Designing a nanobody against a MoaD/ThiS family protein

The target, a MoaD/ThiS family protein or one domain of it: MSNVSVKVLLFATFRKKYGSKELTIECDGTLKGLIESASRILGGEFYSDVYNSERGMVRDDLIFTVNGRNIKDLKGDIELKDGDVVAIFPPLAGGINSSKLIEV

The starting nanobody, numbered sequentially along its chain: QVQLVESGGGLVQAGGSLRLSCAASGRTSNIILMGWFRQAPGKERDIVAAIFTFDDKTYYADSVKGRFTISRDNAKNTVYLQMNSLKPEDTAVYYCNAIVWDPEHRGFYDSWGQGTQVTVSS

This is the structural model for those sequences.
Amino acid sequence: MSNVSVKVLLFATFRKKYGSKELTIECDGTLKGLIESASRILGGEFYSDVYNSERGMVRDDLIFTVNGRNIKDLKGDIELKDGDVVAIFPPLAGGINSSKLIEV
Amino acid sequence: QVQLVESGGGLVQAGGSLRLSCAASGRTSNIILMGWFRQAPGKERDIVAAIFTFDDKTYYADSVKGRFTISRDNAKNTVYLQMNSLKPEDTAVYYCNAIVWDPEHRGFYDSWGQGTQVTVSS
Repeated sequence: MSNVSVKVLLFATFRKKYGSKELTIECDGTLKGLIESASRILGGEFYSDVYNSERGMVRDDLIFTVNGRNIKDLKGDIELKDGDVVAIFPPLAGGINSSKLIEV
Repeated sequence: QVQLVESGGGLVQAGGSLRLSCAASGRTSNIILMGWFRQAPGKERDIVAAIFTFDDKTYYADSVKGRFTISRDNAKNTVYLQMNSLKPEDTAVYYCNAIVWDPEHRGFYDSWGQGTQVTVSS
């Protein structure tokens, strides 16, 4: 059973792709759980857009913040709490090597 | 409250260069991302380049890679766009944008400049 309610903010081309700039997501407090829950609402492409399942982590070509702080600056397992704000910024121009993710 | 002021636009011949500046003022310490967008007549506003303030990671639209360079001066809260090898299709109004964290309301807000016109003639 999900324990936390997290606000997810989408920016730039994610807003156009998913048609939403913000969502409230119920999840188990993990980054993976948040992303899985959000992808059930936004569609299955969201999971692969944000999460690298081979490495078991958020894609490192994104900027992903929790309460304004980049997750790359956080140590250990990240635990989300009720009312946390997650912000996700896509790779600009469709990622480092592709413009297909930025069709406007 | 963050205010952005662009400068450096103008008329230039194809192949030429321009340097755009965007000066940020107000509560600038909470800016997490600054960037340049452009809007040509009859088109939607499109990303050109962006820079993150906490690690200076940069991104470029494919159409400008190798020709445009975004950079930042932390001491002056100013972002630059060096535009080389300009083409007529670069003609647009260029807007500066900042994404700012508001810890009081636990959210982000956009700040936009008023824009600066770049016109590239053949």

All structures and binding effects described here were computed, and none was measured.

The first mutant carried Trp101Arg in the nanobody's CDR3, where tryptophan lay against the target's Asn67, Gly68 and Val85. It was a far poorer predicted binder than the template, meaning the best design so far, which here was the starting one. No reliable complex emerged. A flexible, charged side chain was probably a poor substitute for a broad, flat ring.

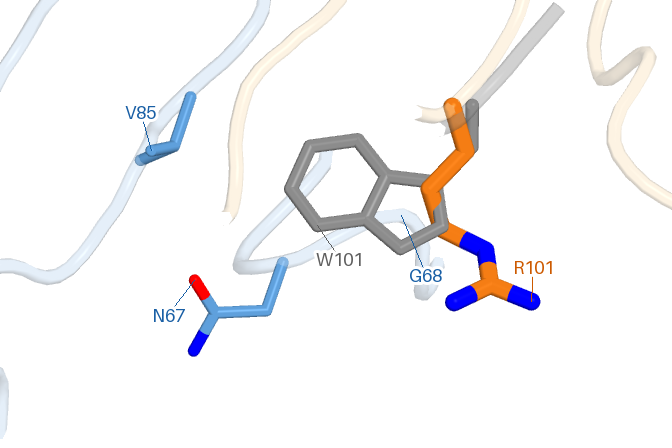
Trp101Arg near the target's Asn67, Gly68 and Val85, with the old side chain gray, the new one orange and target residues blue. In every panel, a dashed line is a polar contact in that particular model; the discussion ignores those that don't recur across predictions.

Trp101Leu put an aliphatic side chain in place of the same ring over the target's Asn67, Gly68 and Val85. The calculation strongly disfavored it, and the template stayed. The mutant could not be placed with confidence, which suggested that hydrophobicity was not enough without the indole's size and shape.

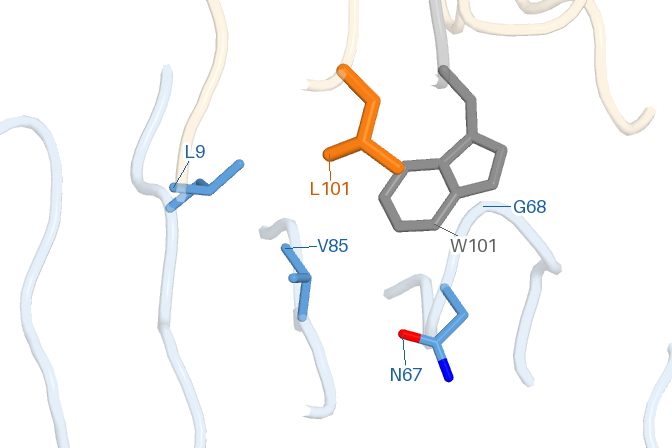
Trp101Leu beside the target's Leu9, Asn67, Gly68 and Val85.

Next came Phe54Leu and Asp55Val in CDR2, with Ile99Gly and Trp101Tyr in CDR3. Phe54 had rested on the target's Ile63 and Asn70, Asp55 grazed Ile63, Ile99 had no consistent partner, and Trp101 covered its usual patch. The mutant underperformed badly in silico and was dropped. Its binding mode was uncertain; losing Trp101 may have been enough, but the swaps could not be separated.

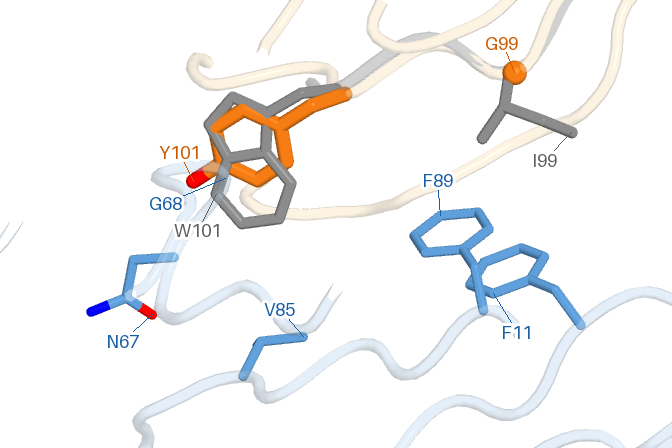
Trp101Tyr and Ile99Gly overlaid on the template's pose, with the target's Phe11, Asn67, Gly68, Val85 and Phe89.

Asp110Asn changed a CDR3 residue that had no lasting contact with the target. This mutant was a better predicted binder and became the template. Asn110 hydrogen-bonded to the backbone of the target's Ile102 and Val104 and leaned on Val104, while the binder's Asn97 gained contact with Ile102. Asparagine resembles aspartate in size but is neutral and can donate hydrogen bonds, which likely suited this nonpolar stretch and its exposed backbone.

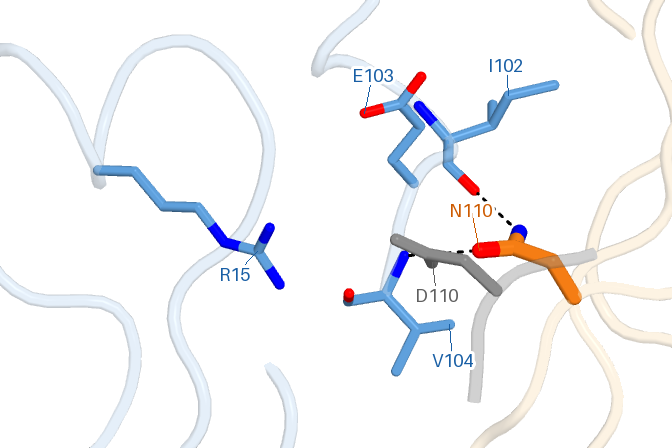
Asp110Asn with the target's Arg15, Ile102, Glu103 and Val104.

Phe54Lys, Tyr59Glu, Tyr109Ser and Asn110Thr were then tried together. In this template, Phe54 touched the target's Ile63, Thr65 and Asn70, Tyr59 lay on Leu92 and Ile96, Tyr109 brushed Val104, and Asn110 held its backbone bonds. The combination was heavily disfavored by the calculation and set aside. Lys54 formed a salt bridge with the target's Asp73, as did the binder's Asp55 with Lys72. However, Glu59 kept only Leu92, Ser109 and Thr110 just skimmed Val104, and the binder's Phe37 lost the target's Ser99. The new charge pairs apparently could not repay the lost packing and hydrogen bonds.

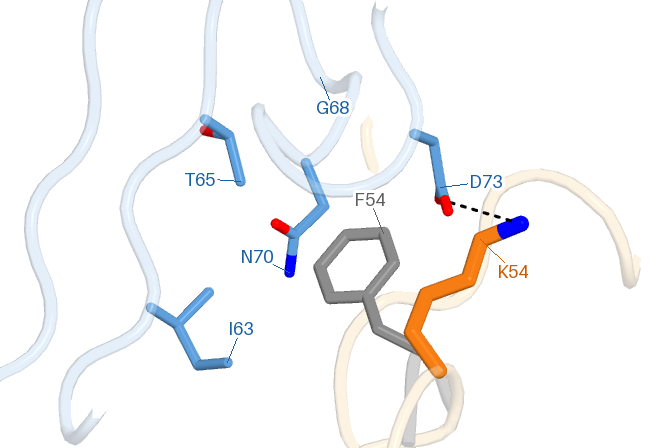
Phe54Lys among the target's Ile63, Thr65, Gly68, Asn70 and Asp73.

Another mutant combined Ala50Phe in CDR2 with Ile99Trp, Tyr109Asp and Asn110Phe. Ala50 had been in slight contact with the target's Ile96, Leu101 and Ile102, while Ile99 sat against Phe89, Ile102 and Val104. Tyr109 lay at the edge of the target's Val104, and Asn110 bonded to the backbone there. Predicted binding fell sharply, so the template was unchanged. No dependable pose was found. The added rings may have crowded the interface, and phenylalanine could not supply asparagine's hydrogen bonds.

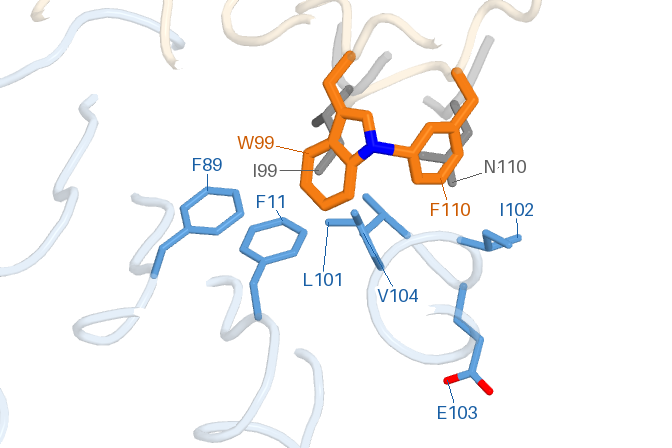
Ile99Trp and Asn110Phe near the target's Phe11, Phe89, Leu101, Ile102 and Val104.

Ile99Phe on its own enlarged the side chain facing the target's Phe89, Ile102 and Val104. It outperformed the template in silico and replaced it. Phe99 kept those partners and also reached the target's Phe11, plausibly filling an aromatic hollow more fully. Nearby contacts shifted too: the binder's Asn110 and Trp112 settled against the target's Ile102, while Asn97 lost that residue and the binder's Ile47 left the target's Ser99 and Leu101.

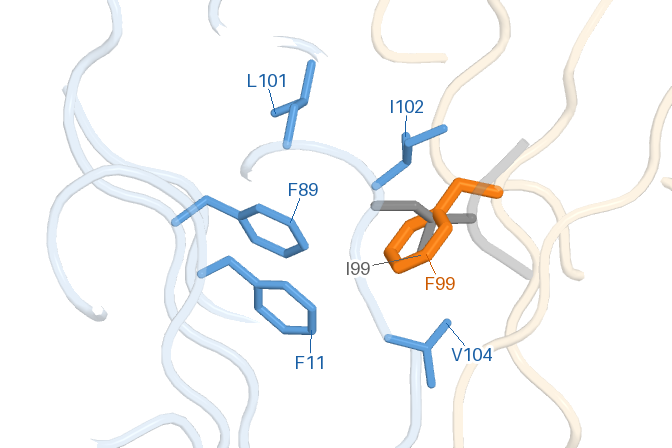
Ile99Phe with the target's Phe11, Phe89, Leu101, Ile102 and Val104.

The following mutant held Phe52Met in CDR2, plus Phe99Tyr, Arg106Ser and Tyr109Asn in CDR3. Phe52 had touched the target's Ile63 and Leu92, Phe99 occupied the hollow, and Tyr109 grazed Val104. Arg106 made a salt bridge with the target's Asp84 and a hydrogen bond to the Gly83 backbone. This was a much poorer predicted binder and was not kept. The complex was too uncertain to interpret, though shortening Arg106 or burying a hydroxyl at position 99 could have been costly.

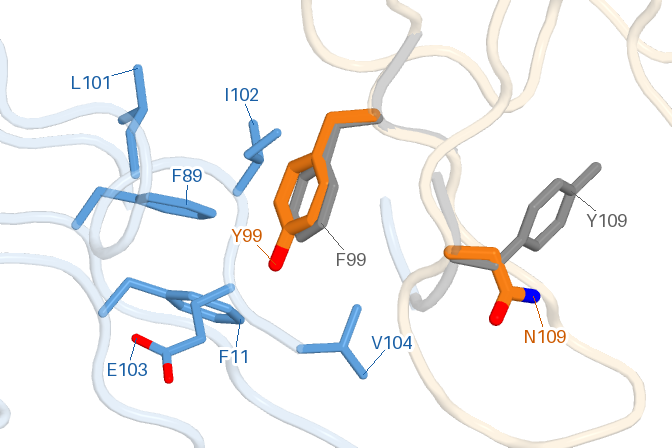
Phe99Tyr and Tyr109Asn superimposed on the template's pose, near the target's Phe11, Phe89, Ile102 and Val104.

Phe52Asn exchanged the ring on the target's Ile63 and Leu92 for a small polar group. The calculation rated it about level with the template, which was retained. Asn52 still met Ile63, and the binder's Leu33 in CDR1 took up contact with both Ile63 and Leu92, perhaps compensating for the ring. Elsewhere, the binder's Asn97 regained the target's Ile102, Trp112 lost it, and Arg106 lost its salt bridge.

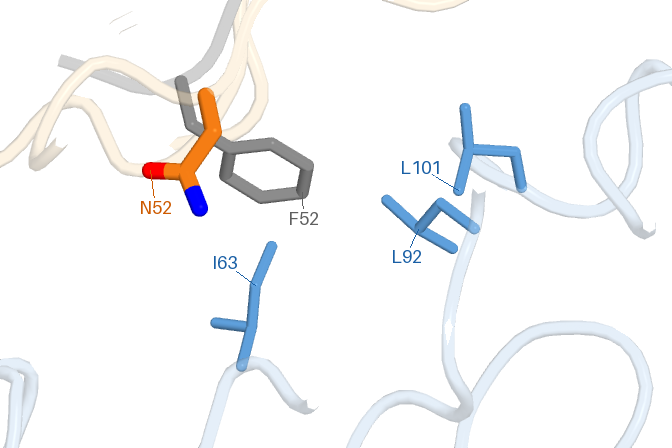
Phe52Asn beside the target's Ile63, Leu92 and Leu101.

Phe52Asn then reappeared with Asp56Gly and Lys57Arg in CDR2 and the reversion Phe99Ile. Phe52 lay on the target's Ile63 and Leu92, Asp56 had no regular partner, Lys57 only brushed Asp61, and Phe99 met Phe11, Phe89, Ile102 and Val104. The calculation favored this mutant, and all four swaps passed into the template.

Arg57 formed a salt bridge and a backbone hydrogen bond with the target's Asp60 and rested on Asp61, although it came near the like-charged Lys72. Asn52 touched the target's Ile63, Gly56 stayed free, and Ile99 met Phe89, Leu101 and Val104. The binder's Leu33 again covered the target's Ile63 and Leu92, Asp55 paired with Lys72, and Arg106 lost its bridge to Asp84. Arginine's fit to the acidic loop was a plausible source of the gain, but no mutant tested it alone.

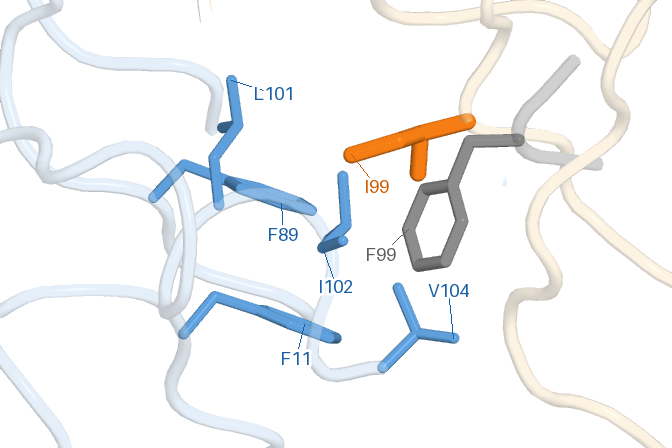
Phe99Ile with the target's Phe11, Phe89, Leu101, Ile102 and Val104.

Ile51Thr, Asn52Asp and Phe54Trp in CDR2 were next combined with Trp101Leu. Ile51 had skimmed the target's Leu92, Asn52 touched Ile63, and Phe54 now lay along Asn70, Lys72 and Asp73. Trp101 covered the target's Asn67, Gly68 and Val85 and hydrogen-bonded to the Asn67 backbone. In silico the mutant fell far below the template and was discarded. It gave no trustworthy pose, and because Trp101Leu had been damaging before, little could be learned about the CDR2 swaps.

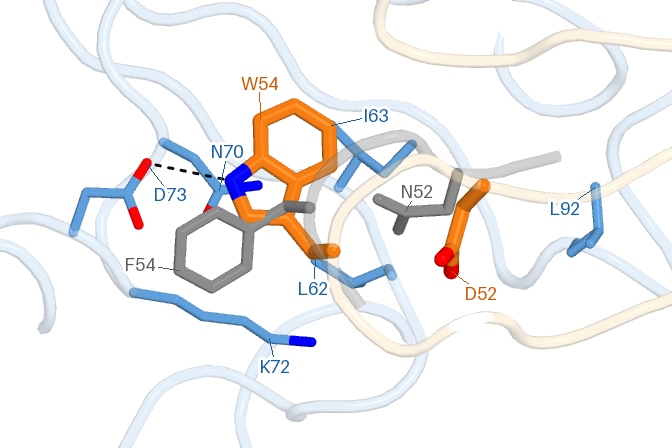
Phe54Trp and Asn52Asp near the target's Ile63, Asn70, Lys72, Asp73 and Leu92.

Trp101Leu was also made alone in this template, removing the ring from the same patch along with its bond to the target's Asn67 backbone. Once more it was a far poorer predicted binder, and tryptophan stayed. Again the complex could not be modelled confidently. The gains elsewhere had apparently not relieved the need for the indole's broad face and hydrogen-bond donor.

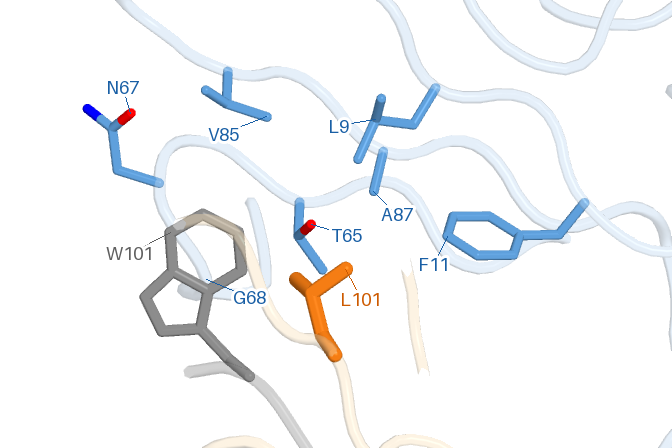
Trp101Leu among the target's Leu9, Thr65, Asn67, Gly68, Val85 and Ala87.

Asp55Glu, Tyr59Arg, Asn97Gln and Phe108Met made up the next mutant. Asp55 had paired with the target's Lys72, Tyr59 lay on Leu92 and Ile96, and Asn97 grazed Ile102. Phe108, in CDR3, nestled among the target's Leu9, Phe11, Ala87 and Val104. The calculation strongly disfavored the set, leaving the template in place. No convincing pose resulted. Taking two rings off nonpolar surfaces was a likely cause, although neither swap was isolated.

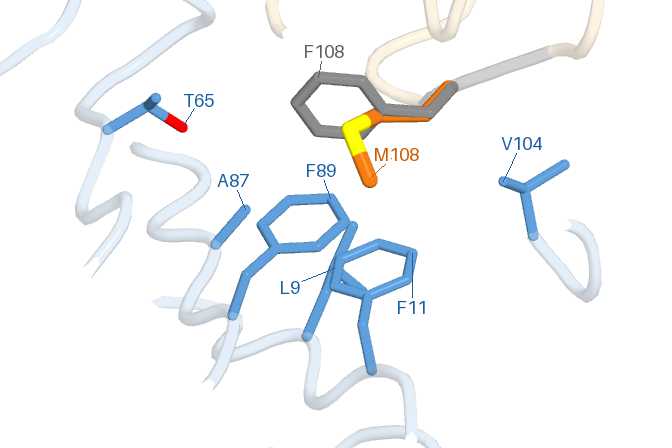
Phe108Met laid onto the template's pose, with the target's Leu9, Phe11, Ala87 and Val104.

Asn110Asp restored the starting residue at a position that now touched the target's Ile102 and hydrogen-bonded to its backbone. The mutant underperformed in silico, so asparagine was kept. Asp110 made only glancing contact with the target's Ile102 and Val104, and the binder's Phe37 shifted from Ile102 to Lys100 and Leu101. This mirrored the forward swap and supported the inference that a neutral donor suited the site.

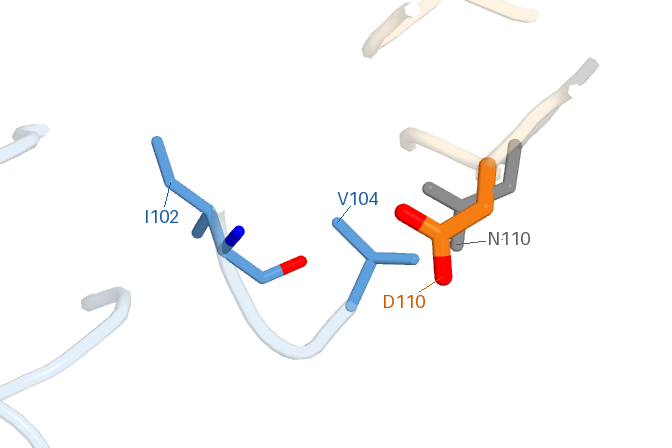
Asn110Asp beside the target's Ile102 and Val104.

Arg106Lys altered a side chain that lay on the target's Val85 and hydrogen-bonded to Asn67 and the Gly83 backbone. Predicted binding was essentially unchanged, and the template kept arginine. Lys106 retained only the Val85 contact, so those hydrogen bonds seemed to contribute little.

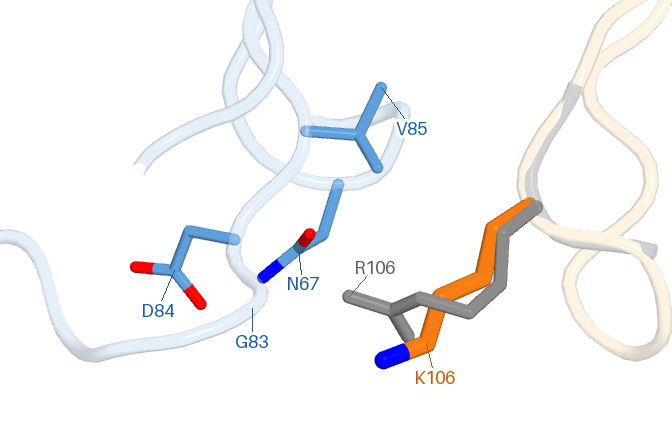
Arg106Lys with the target's Asn67, Gly83, Asp84 and Val85.

Arg106Thr placed a short, neutral residue where arginine had reached the target's Asn67, Gly83 and Val85. It was a much poorer predicted binder and was not adopted. Thr106 hardly reached the target's Lys7, Leu9 and Val85, and new contacts from the binder's Phe37 to Leu101 and Asn110 to Val104 did not compensate. Since lysine was tolerated, length, positive charge or both probably mattered here.

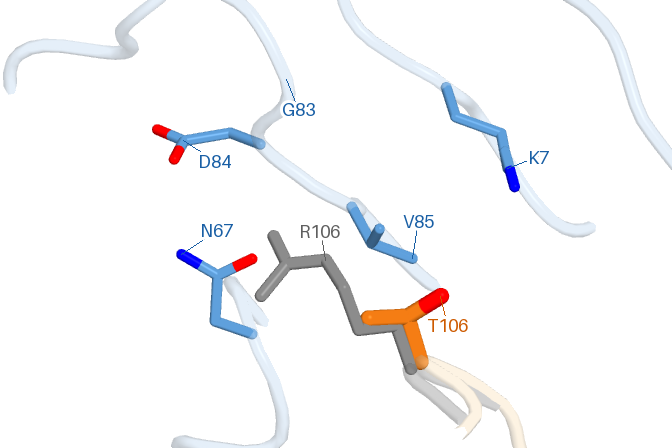
Arg106Thr near the target's Lys7, Asn67, Gly83, Asp84 and Val85.

The best design overall therefore carried Phe52Asn, Asp56Gly, Lys57Arg and Asp110Asn, with position 99 back at isoleucine. It was a far better predicted binder than the starting nanobody, with a confidently modelled interface.

Its sequence: QVQLVESGGGLVQAGGSLRLSCAASGRTSNIILMGWFRQAPGKERDIVAAINTFDGRTYYADSVKGRFTISRDNAKNTVYLQMNSLKPEDTAVYYCNAIVWDPEHRGFYNSWGQGTQVTVSS

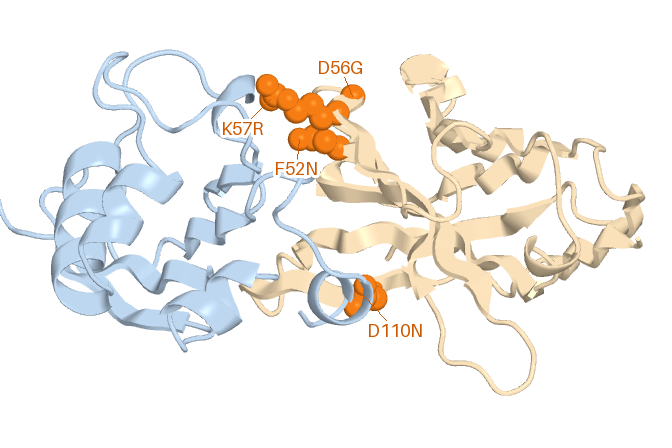
The whole final complex, with the target pale blue, the binder pale orange and side chains that differ from the start as orange spheres.

The predictions favored a binder anchored through CDR3. Single swaps supported tryptophan at 101 over the target's Asn67, Gly68 and Val85, a long, positive side chain at 106, and asparagine at 110 against the Ile102 backbone. Position 99 suited a hydrophobic residue beside the target's Phe89, with phenylalanine preferred in a direct comparison and isoleucine present in the best design.

Less direct evidence favored keeping the binder's rings at 54, 59 and 108, which lay near the target's Asn70, Leu92 and Phe11 respectively. The same held for charge pairing of the binder's Arg57 with the target's Asp60 and of Asp55 with Lys72, while position 52 tolerated a small amide. The changes to avoid, by these calculations, were replacing Trp101, putting a short, neutral residue at 106 or an acid at 110, and giving up several packing contacts at once in exchange for new charges.